A protein surface that mixes greasy side chains with charged ones poses a chemical problem: a binder has to cover the nonpolar parts while giving a partner to each polar group it takes out of water. The site here, on a DUF3795 domain-containing protein from a Candidatus Acetothermia bacterium, is such a mixture, spread over helices, loops and a short strand. The binder is a nanobody of 113 residues.

Target: MDARAHVQRGPGNVRGLTQDPCNLCGKKGERRCPALDRWICSTCCGKERGRTIRCLPDCPYLLEAEARWRERRSRELQEAWAAWEKKNPELPWSYIWALGEILATFLHKNFATDAEVEQALSDLDQALSPIVIISAAPSPLGKTLSAALVPLVREGKADGEKLRQAARALGEWLSSWRIPEDNRRFVRALLGTFPPQKEEPSLIIRP

Starting nanobody: QVQLQESGGGLVQPGGSLRLSCAASGTSGRTATMGWYRQAPGKERELVASITFFGITKYAESVEGRFTISRDNVKNTLYLQMNSLKPEDTAMYYCRDVYSNSWGQGTQVTVSS

The two are predicted to dock like this:
Amino acid sequence: MDARAHVQRGPGNVRGLTQDPCNLCGKKGERRCPALDRWICSTCCGKERGRTIRCLPDCPYLLEAEARWRERRSRELQEAWAAWEKKNPELPWSYIWALGEILATFLHKNFATDAEVEQALSDLDQALSPIVIISAAPSPLGKTLSAALVPLVREGKADGEKLRQAARALGEWLSSWRIPEDNRRFVRALLGTFPPQKEEPSLIIRP
Amino acid sequence: QVQLQESGGGLVQPGGSLRLSCAASGTSGRTATMGWYRQAPGKERELVASITFFGITKYAESVEGRFTISRDNVKNTLYLQMNSLKPEDTAMYYCRDVYSNSWGQGTQVTVSS
């Protein structure tokens, strides 16, 4: 099926422009993908998320899909964390939990795949190594994570070996979640464990 | 599950100071981000300050510069140093462990002349 592109019209105050066919499959376009700046059907949006589409983290379609996934699987997520902690009581759990929180805080604002998070955890472990290692440049996520955490270790605010142990443990647990069909399975689980914290909606505006 | 106990509240004159403490017990691994919240009579509970396990802090605008949140990860204790207290700071103050959604029972702070 040939894709037919209709001219996107944004003449300021005029609305009602026709939708273009899906840019990926040529069927009816249902939504405008912010990352591609093109019309796309819901099937292609879901299928290509994190594969051929690097979604914007504030995309409403991404956020809605992740919220539904989280709601349906929240008990499974809680049980998985609890089971992992129960089986491995010797790990530095305060560090693991804190690292997961920091990752989730970043991932609520920045799109990433499971592979990218796994690499970022490896980059952090290397950045905290007491031995100078000549290696490939760290990933963008790895740089961001290290920039947030390495100074805390240098300032004595965090134990470097515990943080390295946490990064390795979380990376190994991440690897156990991965399946070829879903390159964001762990990321969604992590975002479900640490959902964005609403400021109390009861802030001073309600008596 | 984390159990939280606040202390340090009381009656103080405007311009005075108090230091609140919150002892955490019951779990070793779930106290990543903690916070102080307050609720004045007839008002909704509001965030006062929060601190991550690694010491990154956030403050409500109404208390910035006057209040200091801190934590001792060895003692599992959260603190709130409140300086330059105002009558509008009068409230019940609660300690919270964010991701376990555990709350203490609260400690009353009253600022009155």
């Amino acid at each position: 099926m040939d894709a037919r592109a209709h001219v996107q019209r944004g003449p300021g105050n005029v609305r009602g422009l026709t939708q273009d066919p899906c840019n990926l499959c040529g069927k009816k376009g249902e939504r405008r993908c912010p990352a591609l700046d093109r019309w796309i059907c819901s099937t292609c949006c879901g299928k290509e998320r994190g594969r051929t589409i690097r979604c914007l983290p504030d995309c409403p379609y991404l956020l809605e899909a992740e919220a539904r996934w989280r709601e349906r699987r929240s008990r499974e997520l809680q049980e998985a964390w609890a089971a992992w902690e129960k089986k491995n009581p010797e790990l530095p759990w305060s560090y693991i939990w804190a690292l997961g929180e920091i990752l989730a805080t970043f991932l609520h604002k920045n799109f990433a795949t499971d592979a990218e998070v796994e690499q970022a955890l490896s980059d952090l472990d290397q950045a905290l190594s007491p031995i100078v290692i000549i290696s490939a440049a760290p990933s963008p996520l790895g740089k961001t994570l290290s920039a947030a955490l390495v100074p805390l270790v240098r300032e004595g605010k965090a134990d470097g070996e515990k943080l390295r142990q946490a990064a390795r443990a979380l990376g190994e647990w991440l690897s156990s979640w991965r399946i070829p069909e879903d390159n964001r399975r762990f990321v969604r689980a992590l975002l479900g464990t640490f959902p964005p914290q609403k400021e109390e909606p009861s802030l001073i505006i309600r008596p | 599950q984390v159990q939280l106990q606040e202390s340090g509240g009381g009656l103080v004159q405007p311009g005075g100071s108090l230091r609140l403490s919150c002892a955490a017990s019951g779990t070793s691994g779930r106290t990543a981000t903690m916070g102080w919240y307050r609720q004045a009579p007839g008002k909704e509970r509001e965030l006062v300050a929060s601190i991550t396990f690694f010491g990154i802090t956030k403050y409500a605008e109404s208390v910035e510069g006057r209040f200091t949140i801190s934590r001792d990860n060895v003692k599992n204790t959260l603190y709130l140093q409140m300086n330059s207290l105002k009558p509008e700071d009068t409230a019940m103050y609660y300690c919270r462990d964010v991701y376990s959604n555990s709350w203490g029972q609260g400690t009353q702070v009253t600022v009155s002349s």

Numbering runs sequentially along each chain and follows no antibody scheme. All structures are models, and computation alone decides whether a substitution strengthens, weakens or maintains binding. Each step is compared with the baseline, the best design up to that point.

## Step 1: positions 33, 54 and 99

The nanobody's threonine 33 goes to asparagine, phenylalanine 54 to tryptophan and tyrosine 99 to histidine. In CDR1, Thr33 hydrogen-bonds to the target's Glu101. In CDR2, Phe54 nestles among the target's Tyr95, Ala98, Ile102, Leu149 and Leu152, while Tyr99 in CDR3 lies against its Trp97, Glu101, Phe194 and Gln197.

The variant is a poorer predicted binder. Asn33 keeps the hydrogen bond, and Trp54 trades the Tyr95 contact for a bond to the target's Ala98 backbone. His99 only grazes Trp97, making lost packing there a plausible cause, though the substitutions cannot be separated.

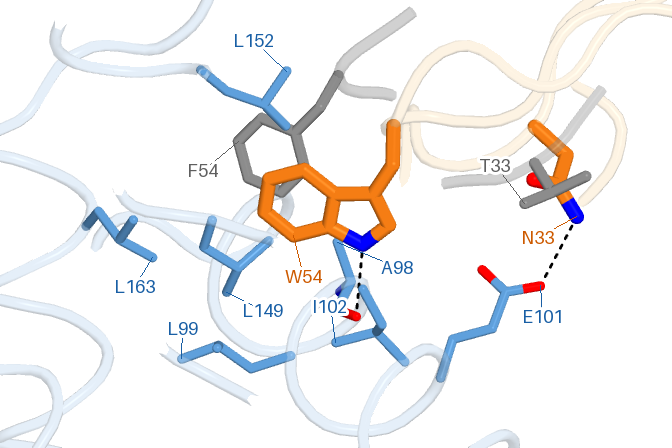
Phe54 to Trp and Thr33 to Asn near the target's Ala98, Glu101 and Ile102, with old side chains gray, new ones orange and target residues blue. Here and below, any dashes link polar atoms that lie close in one sampled model; the text goes by what most predictions agree on, which may be fewer bonds.

## Step 2: positions 30, 53 and 99

Arginine 30 changes to leucine, phenylalanine 53 to histidine and tyrosine 99 to lysine. The binder's Arg30 (CDR1) forms a salt bridge with the target's Glu85 and leans on Trp97. Its Phe53 (CDR2) covers the target's Ser94, Tyr95 and Ala98, and Tyr99 sits as before.

The combination is predicted to be severely damaging. No reliable binding geometry emerges, so there are no new contacts to read. Giving up a salt bridge and two large rings together may simply remove too much.

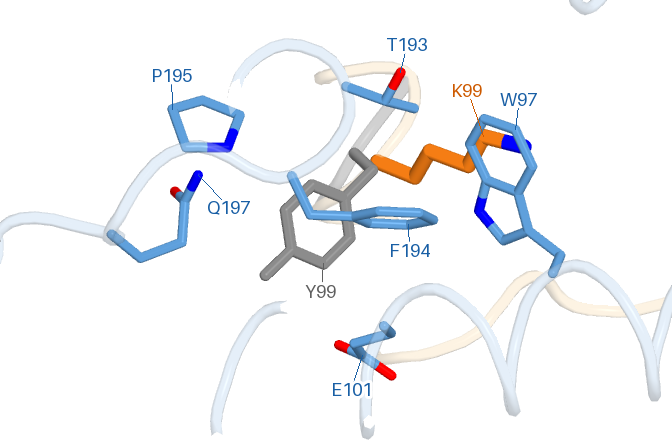
Tyr99 to Lys, superimposed on the earlier pose, near the target's Trp97, Glu101 and Phe194.

## Step 3: positions 33 and 99

Threonine 33 becomes asparagine and tyrosine 99 becomes phenylalanine. Both original residues touch the target's Glu101, Thr33 through a hydrogen bond.

This pair is predicted to destabilize the complex greatly, and the nanobody cannot be placed with confidence. Phenylalanine lacks only tyrosine's hydroxyl, so the polar groups around Glu101 may matter, but either substitution could be responsible.

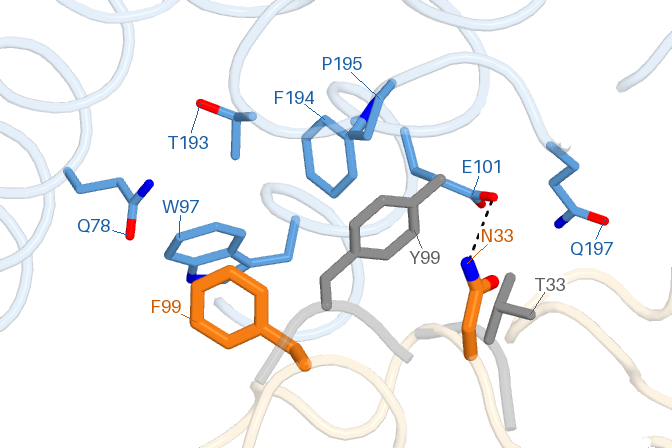
Tyr99 to Phe and Thr33 to Asn, with the target's Trp97, Glu101 and Phe194.

## Step 4: positions 29, 53 and 56

The substitutions are glycine 29 to serine, phenylalanine 53 to tyrosine and isoleucine 56 to valine. Gly29 (CDR1) skims the target's Trp93, Ser94 and Trp97, Phe53 covers Ser94, Tyr95 and Ala98, and Ile56 (CDR2) has no lasting contact.

The modelled interface improves, and all three substitutions enter the baseline. Ser29 hydrogen-bonds to the target's Glu85 and rests against Trp93. Tyr53 keeps the same neighbors, Val56 brushes the target's Leu152 and Ile205, and the binder's Glu61 reaches the target's Ser202. A hydroxyl suits a carboxylate, making Ser29 a likely contributor, although the credit belongs to the set.

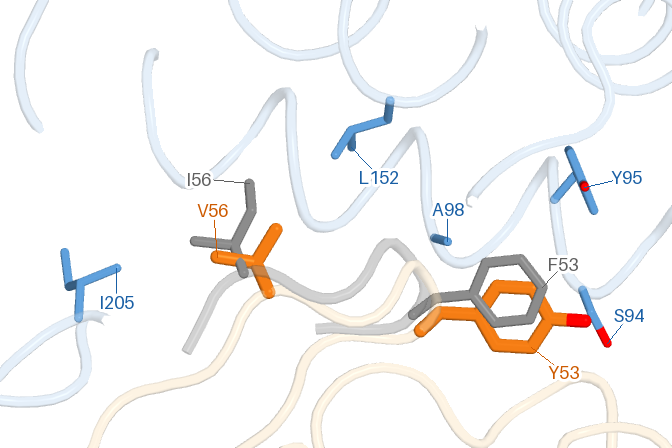
Phe53 to Tyr and Ile56 to Val beside the target's Ser94, Tyr95, Ala98, Leu152 and Ile205.

## Step 5: positions 53 and 57

Tyrosine 53 returns to phenylalanine, and threonine 57 goes to isoleucine. Tyr53 lies over the target's helix at Ser94, Tyr95 and Ala98. Thr57 (CDR2) bonds to the backbone of the target's Arg206 through both main chain and side chain.

The result is a much poorer predicted binder. Phe53 touches the same residues, and Ile57 retains only the main-chain bond. In CDR1, Arg30 loses a backbone hydrogen bond to the target's Trp97, while Ala32 and the Thr33 backbone lose contact with Glu101. A disturbance in CDR2 seems to spread to the neighboring loop.

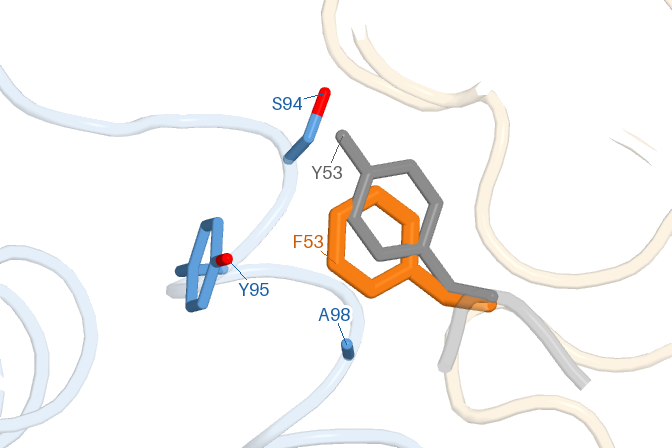
Tyr53 to Phe against the target's Ser94, Tyr95 and Ala98.

## Step 6: positions 30 and 99

Arginine 30 changes to glutamine and tyrosine 99 to arginine. In this baseline, Arg30 rests on the target's Trp97 and bonds to it through its own backbone, and Tyr99 contacts the target's Glu101, Phe194, Pro195 and Gln197.

The modelled interface deteriorates sharply. The nanobody shifts, bringing Gln30 to the target's Trp93 and Ser94 and Arg99 to Trp97. The binder's Ala32 leaves Glu101 and its Val98 leaves Gln197. Arg99 makes no salt bridge with Glu101, suggesting that a complementary charge is not enough here.

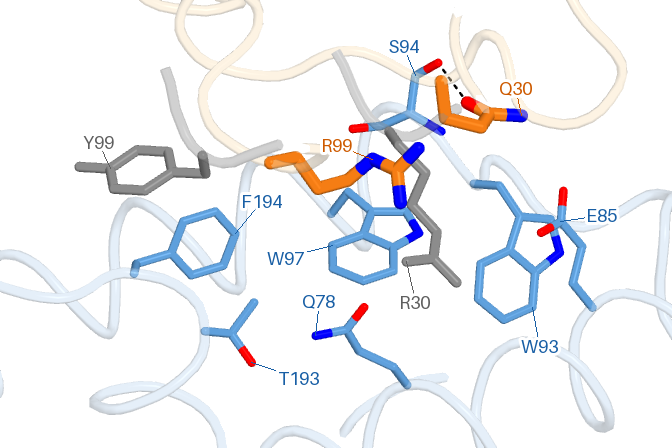
Tyr99 to Arg and Arg30 to Gln near the target's Trp93, Ser94, Trp97 and Phe194.

## Step 7: positions 53 and 99

Tyrosine 53 and tyrosine 99 each become phenylalanine. The first covers the target's Ser94, Tyr95 and Ala98, and the second lies between Glu101 and the loop carrying Phe194.

Removing both hydroxyls is predicted to be very damaging. Phe53 keeps its contacts, but Phe99 now touches the target's Trp97, Thr193 and Phe194. The binder also loses the Arg30 bond to Trp97, the Phe54 contact with Ile102 and the Val98 contact with Gln197. At least one hydroxyl probably helps seat the loops.

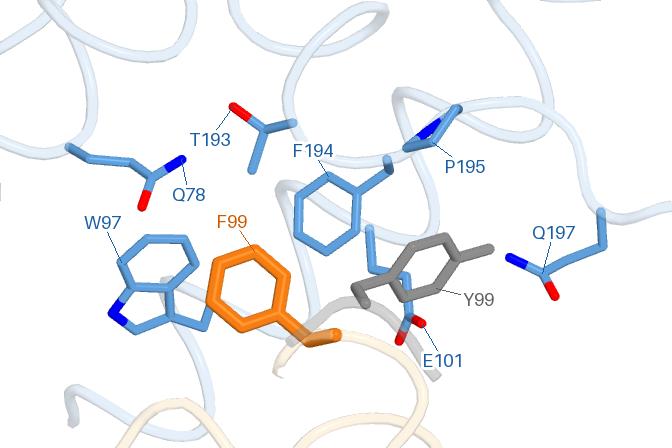
Tyr99 to Phe among the target's Trp97, Glu101, Thr193 and Phe194.

## Step 8: position 30

Arginine 30, which lies against and hydrogen-bonds to the target's Trp97, goes to methionine.

This single substitution is predicted to destabilize the complex strongly. Met30 makes no persistent contact, and the binder's Phe54 loses the target's Leu149. Arginine's flat, charged tip is well suited to an indole ring, and that pairing may hold CDR1 where its backbone can bond.

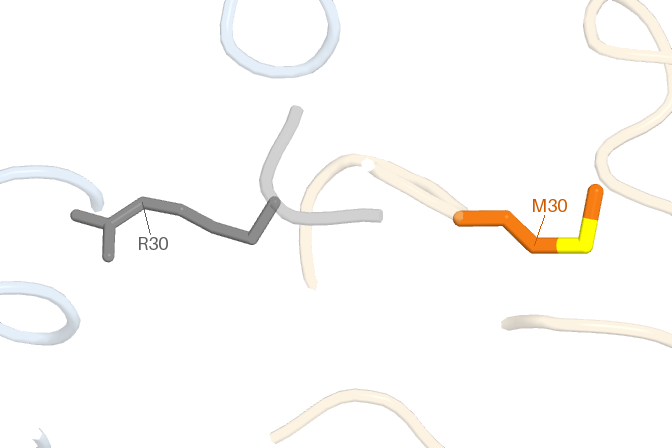
Arg30 to Met, with the old binder overlaid on the new pose and no target residue near enough to draw.

## Step 9: position 57

Threonine 57, hydrogen-bonded to the backbone of the target's Arg206, is shortened to alanine.

The substitution is predicted to be tolerated, with no clear gain, so Thr57 stays. Ala57 only lightly meets the target's Ile204, Ile205 and Arg206. The threonine's bonds therefore look dispensable, and the loss in step 5 more likely reflects isoleucine's bulk or the change at position 53.

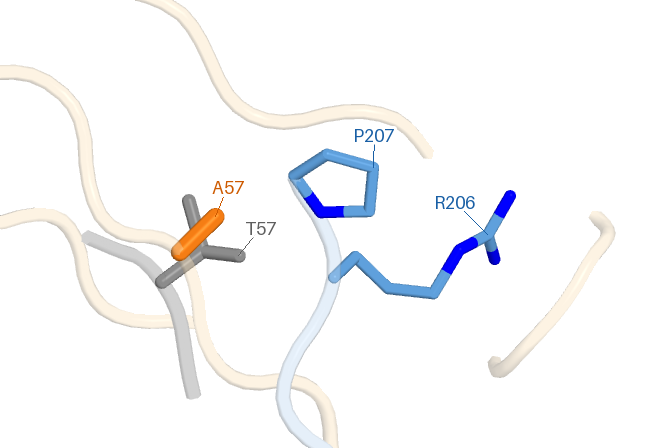
Thr57 to Ala next to the target's Arg206 and Pro207.

## Step 10: position 101

The binder's asparagine 101, a CDR3 residue with no regular target contact, becomes threonine.

The change is predicted to be advantageous and joins the baseline. Thr101 also stays clear of the target, but the binder's Tyr99 gains a hydrogen bond to the target's Glu101. The effect appears indirect, perhaps because a beta-branched residue steadies CDR3 and helps aim the tyrosine.

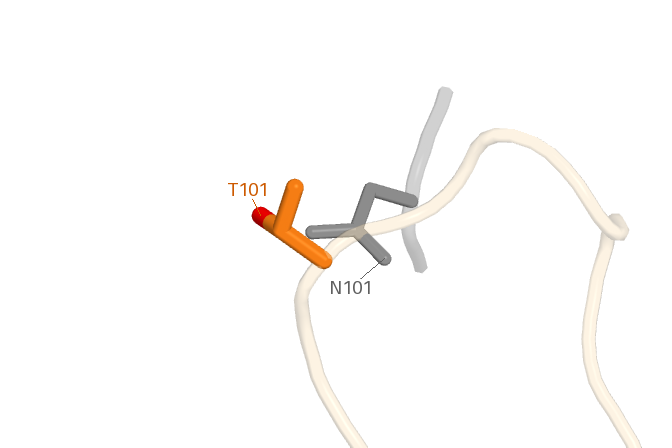
Asn101 to Thr in the binder, with no target residue close enough to show.

## Step 11: positions 28 and 59

Serine 28 (CDR1) goes to threonine and tyrosine 59 (CDR2) to tryptophan. Neither original residue touches the target consistently.

The variant is a better predicted binder, and both substitutions carry forward. Thr28 just reaches the target's Ser94, and Trp59 lies against Arg206. A broad aromatic face suits arginine and may account for the gain, though Trp59 is not tested alone.

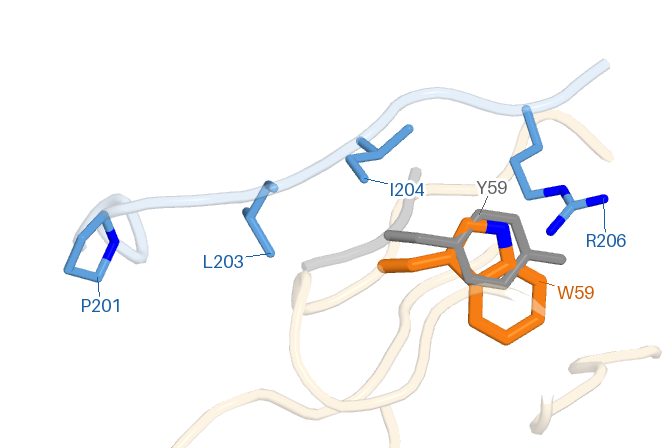
Tyr59 to Trp beside the target's Leu203, Ile204 and Arg206.

## Step 12: position 30

Arginine 30, still paired with the target's Trp97, changes to leucine.

The modelled interface deteriorates. Leu30 finds no steady partner, and although the binder's Thr31 gains the target's Ser94, Ser29 loses its bond to Glu85 and Ala32 its contact with Glu101. As with methionine, a nonpolar side chain seems unable to keep CDR1 in place.

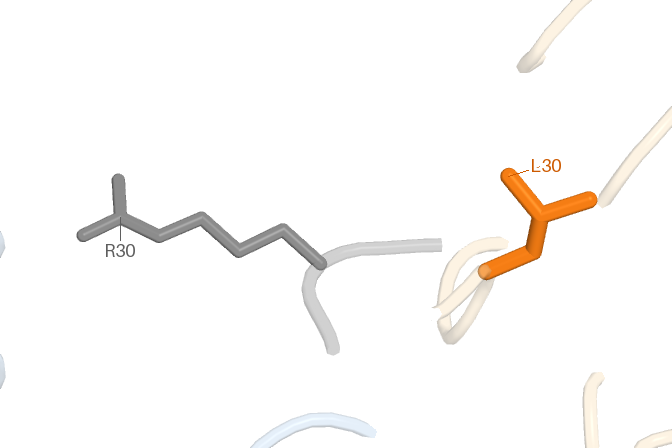
Arg30 to Leu, with the old binder overlaid on the new pose and no target residue within drawing range.

## Step 13: positions 55 and 99

Glycine 55 becomes aspartate and tyrosine 99 becomes leucine. Gly55 (CDR2) sits at the edge of the target's Pro207. Tyr99 bonds to the target's Glu101 and contacts Phe194, Pro195 and Gln197.

The pair is predicted to be highly damaging, leaving no trustworthy model of the complex. Leucine offers neither ring nor hydroxyl, and aspartate may strain a turn suited to glycine, but both explanations are conjecture.

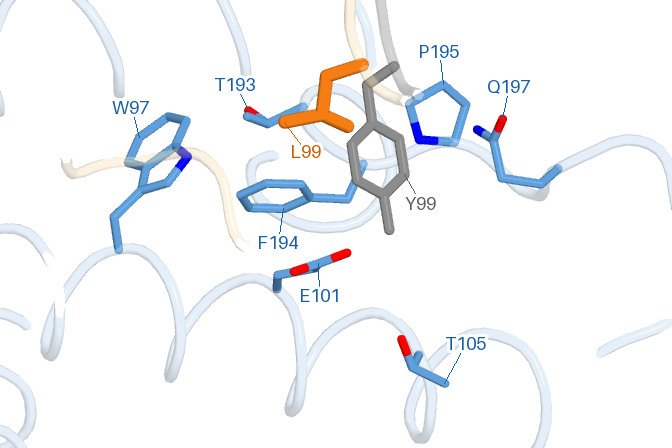
Tyr99 to Leu, superimposed on the earlier pose, near the target's Glu101, Phe194 and Pro195.

## Step 14: positions 29 and 54

Serine 29 goes to lysine and phenylalanine 54 to methionine. Ser29 engages the target's Glu85 and Trp93, and Phe54 fills the hollow lined by its Tyr95, Ala98, Ile102, Leu149, Leu152 and Ala158.

This is a far poorer predicted binder, without a dependable docked arrangement. Flexible methionine may fill the hollow less well than a rigid ring, and lysine may be too long to replace serine beside Glu85.

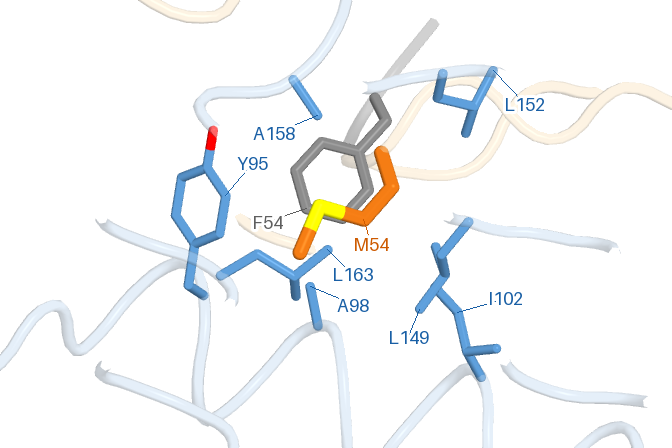
Phe54 to Met amid the target's Tyr95, Ala98, Ile102, Leu149 and Leu152.

## Step 15: positions 33 and 99

Threonine 33 changes to valine and tyrosine 99 to asparagine. Both originals hydrogen-bond to the target's Glu101, Thr33 through backbone and side chain alike.

The substitutions are predicted to destabilize the complex severely, and its geometry becomes uncertain. Valine copies threonine's shape without the hydroxyl, and asparagine is much shorter than tyrosine, so the carboxylate plausibly loses both side-chain partners.

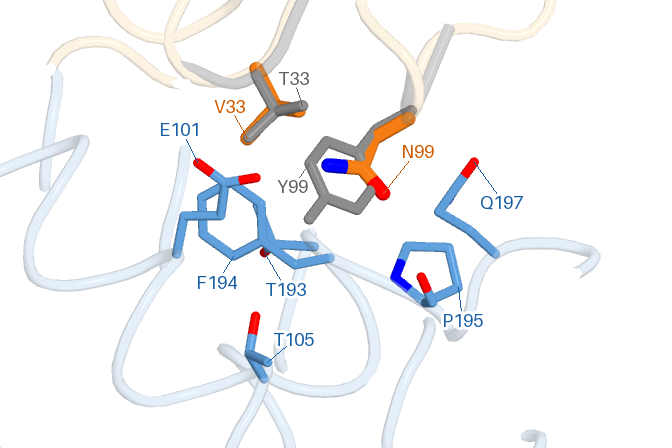
Tyr99 to Asn and Thr33 to Val, superimposed on the earlier pose, around the target's Glu101 and Phe194.

## Step 16: positions 59 and 98

Tryptophan 59 returns to tyrosine, and valine 98 goes to glutamine. Trp59 rests against the target's Arg206, and Val98 (CDR3) against its Gln197.

The pair is predicted to be roughly neutral, so the baseline stands. Both contacts survive, Tyr59 adds a main-chain bond to the target's Ile204, and the binder's Lys58 meets the target's Leu203. Either ring can apparently serve beside Arg206 in this setting.

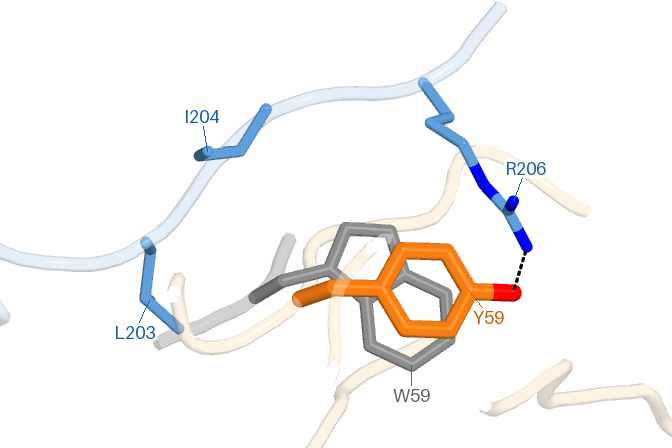
Trp59 to Tyr alongside the target's Leu203, Ile204 and Arg206.

## What this target wants

The best design is the baseline from step 11: QVQLQESGGGLVQPGGSLRLSCAASGTTSRTATMGWYRQAPGKERELVASITYFGVTKWAESVEGRFTISRDNVKNTLYLQMNSLKPEDTAMYYCRDVYSTSWGQGTQVTVSS

It differs from the start by Thr28, Ser29, Tyr53, Val56, Trp59 and Thr101, and is a far better predicted binder with a confidently modelled interface.

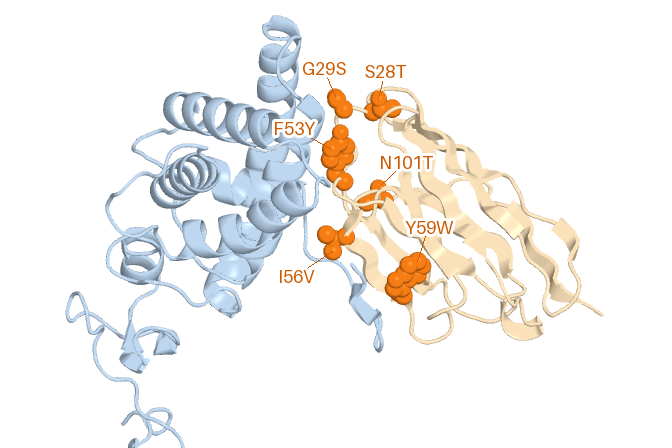
The final complex, with the target pale blue, the binder pale orange and side chains that differ from the start as orange spheres.

The predictions favor arginine at binder position 30 against the target's Trp97, the preference best supported by single substitutions. They also favor hydroxyls facing the target's carboxylates: Ser29 at Glu85, and Thr33 and Tyr99 at Glu101, with the tyrosine ring against Phe194, Pro195 and Gln197. Every variant lacking Tyr99 is predicted to fare worse, though each carries another substitution too.

In CDR2, the models prefer Tyr53 over the helix at Ser94 to Ala98, Phe54 in the nonpolar hollow around Ile102, Leu149 and Leu152, and an aromatic residue at position 59 beside Arg206. These preferences also rest on combined substitutions. Position 57 accepts threonine or alanine, and the binder's Thr101 appears to help from outside the interface. The predictions argue against nonpolar replacements for Arg30, stripping hydroxyls from the binder's tyrosines, and trading its central rings for flexible or charged side chains.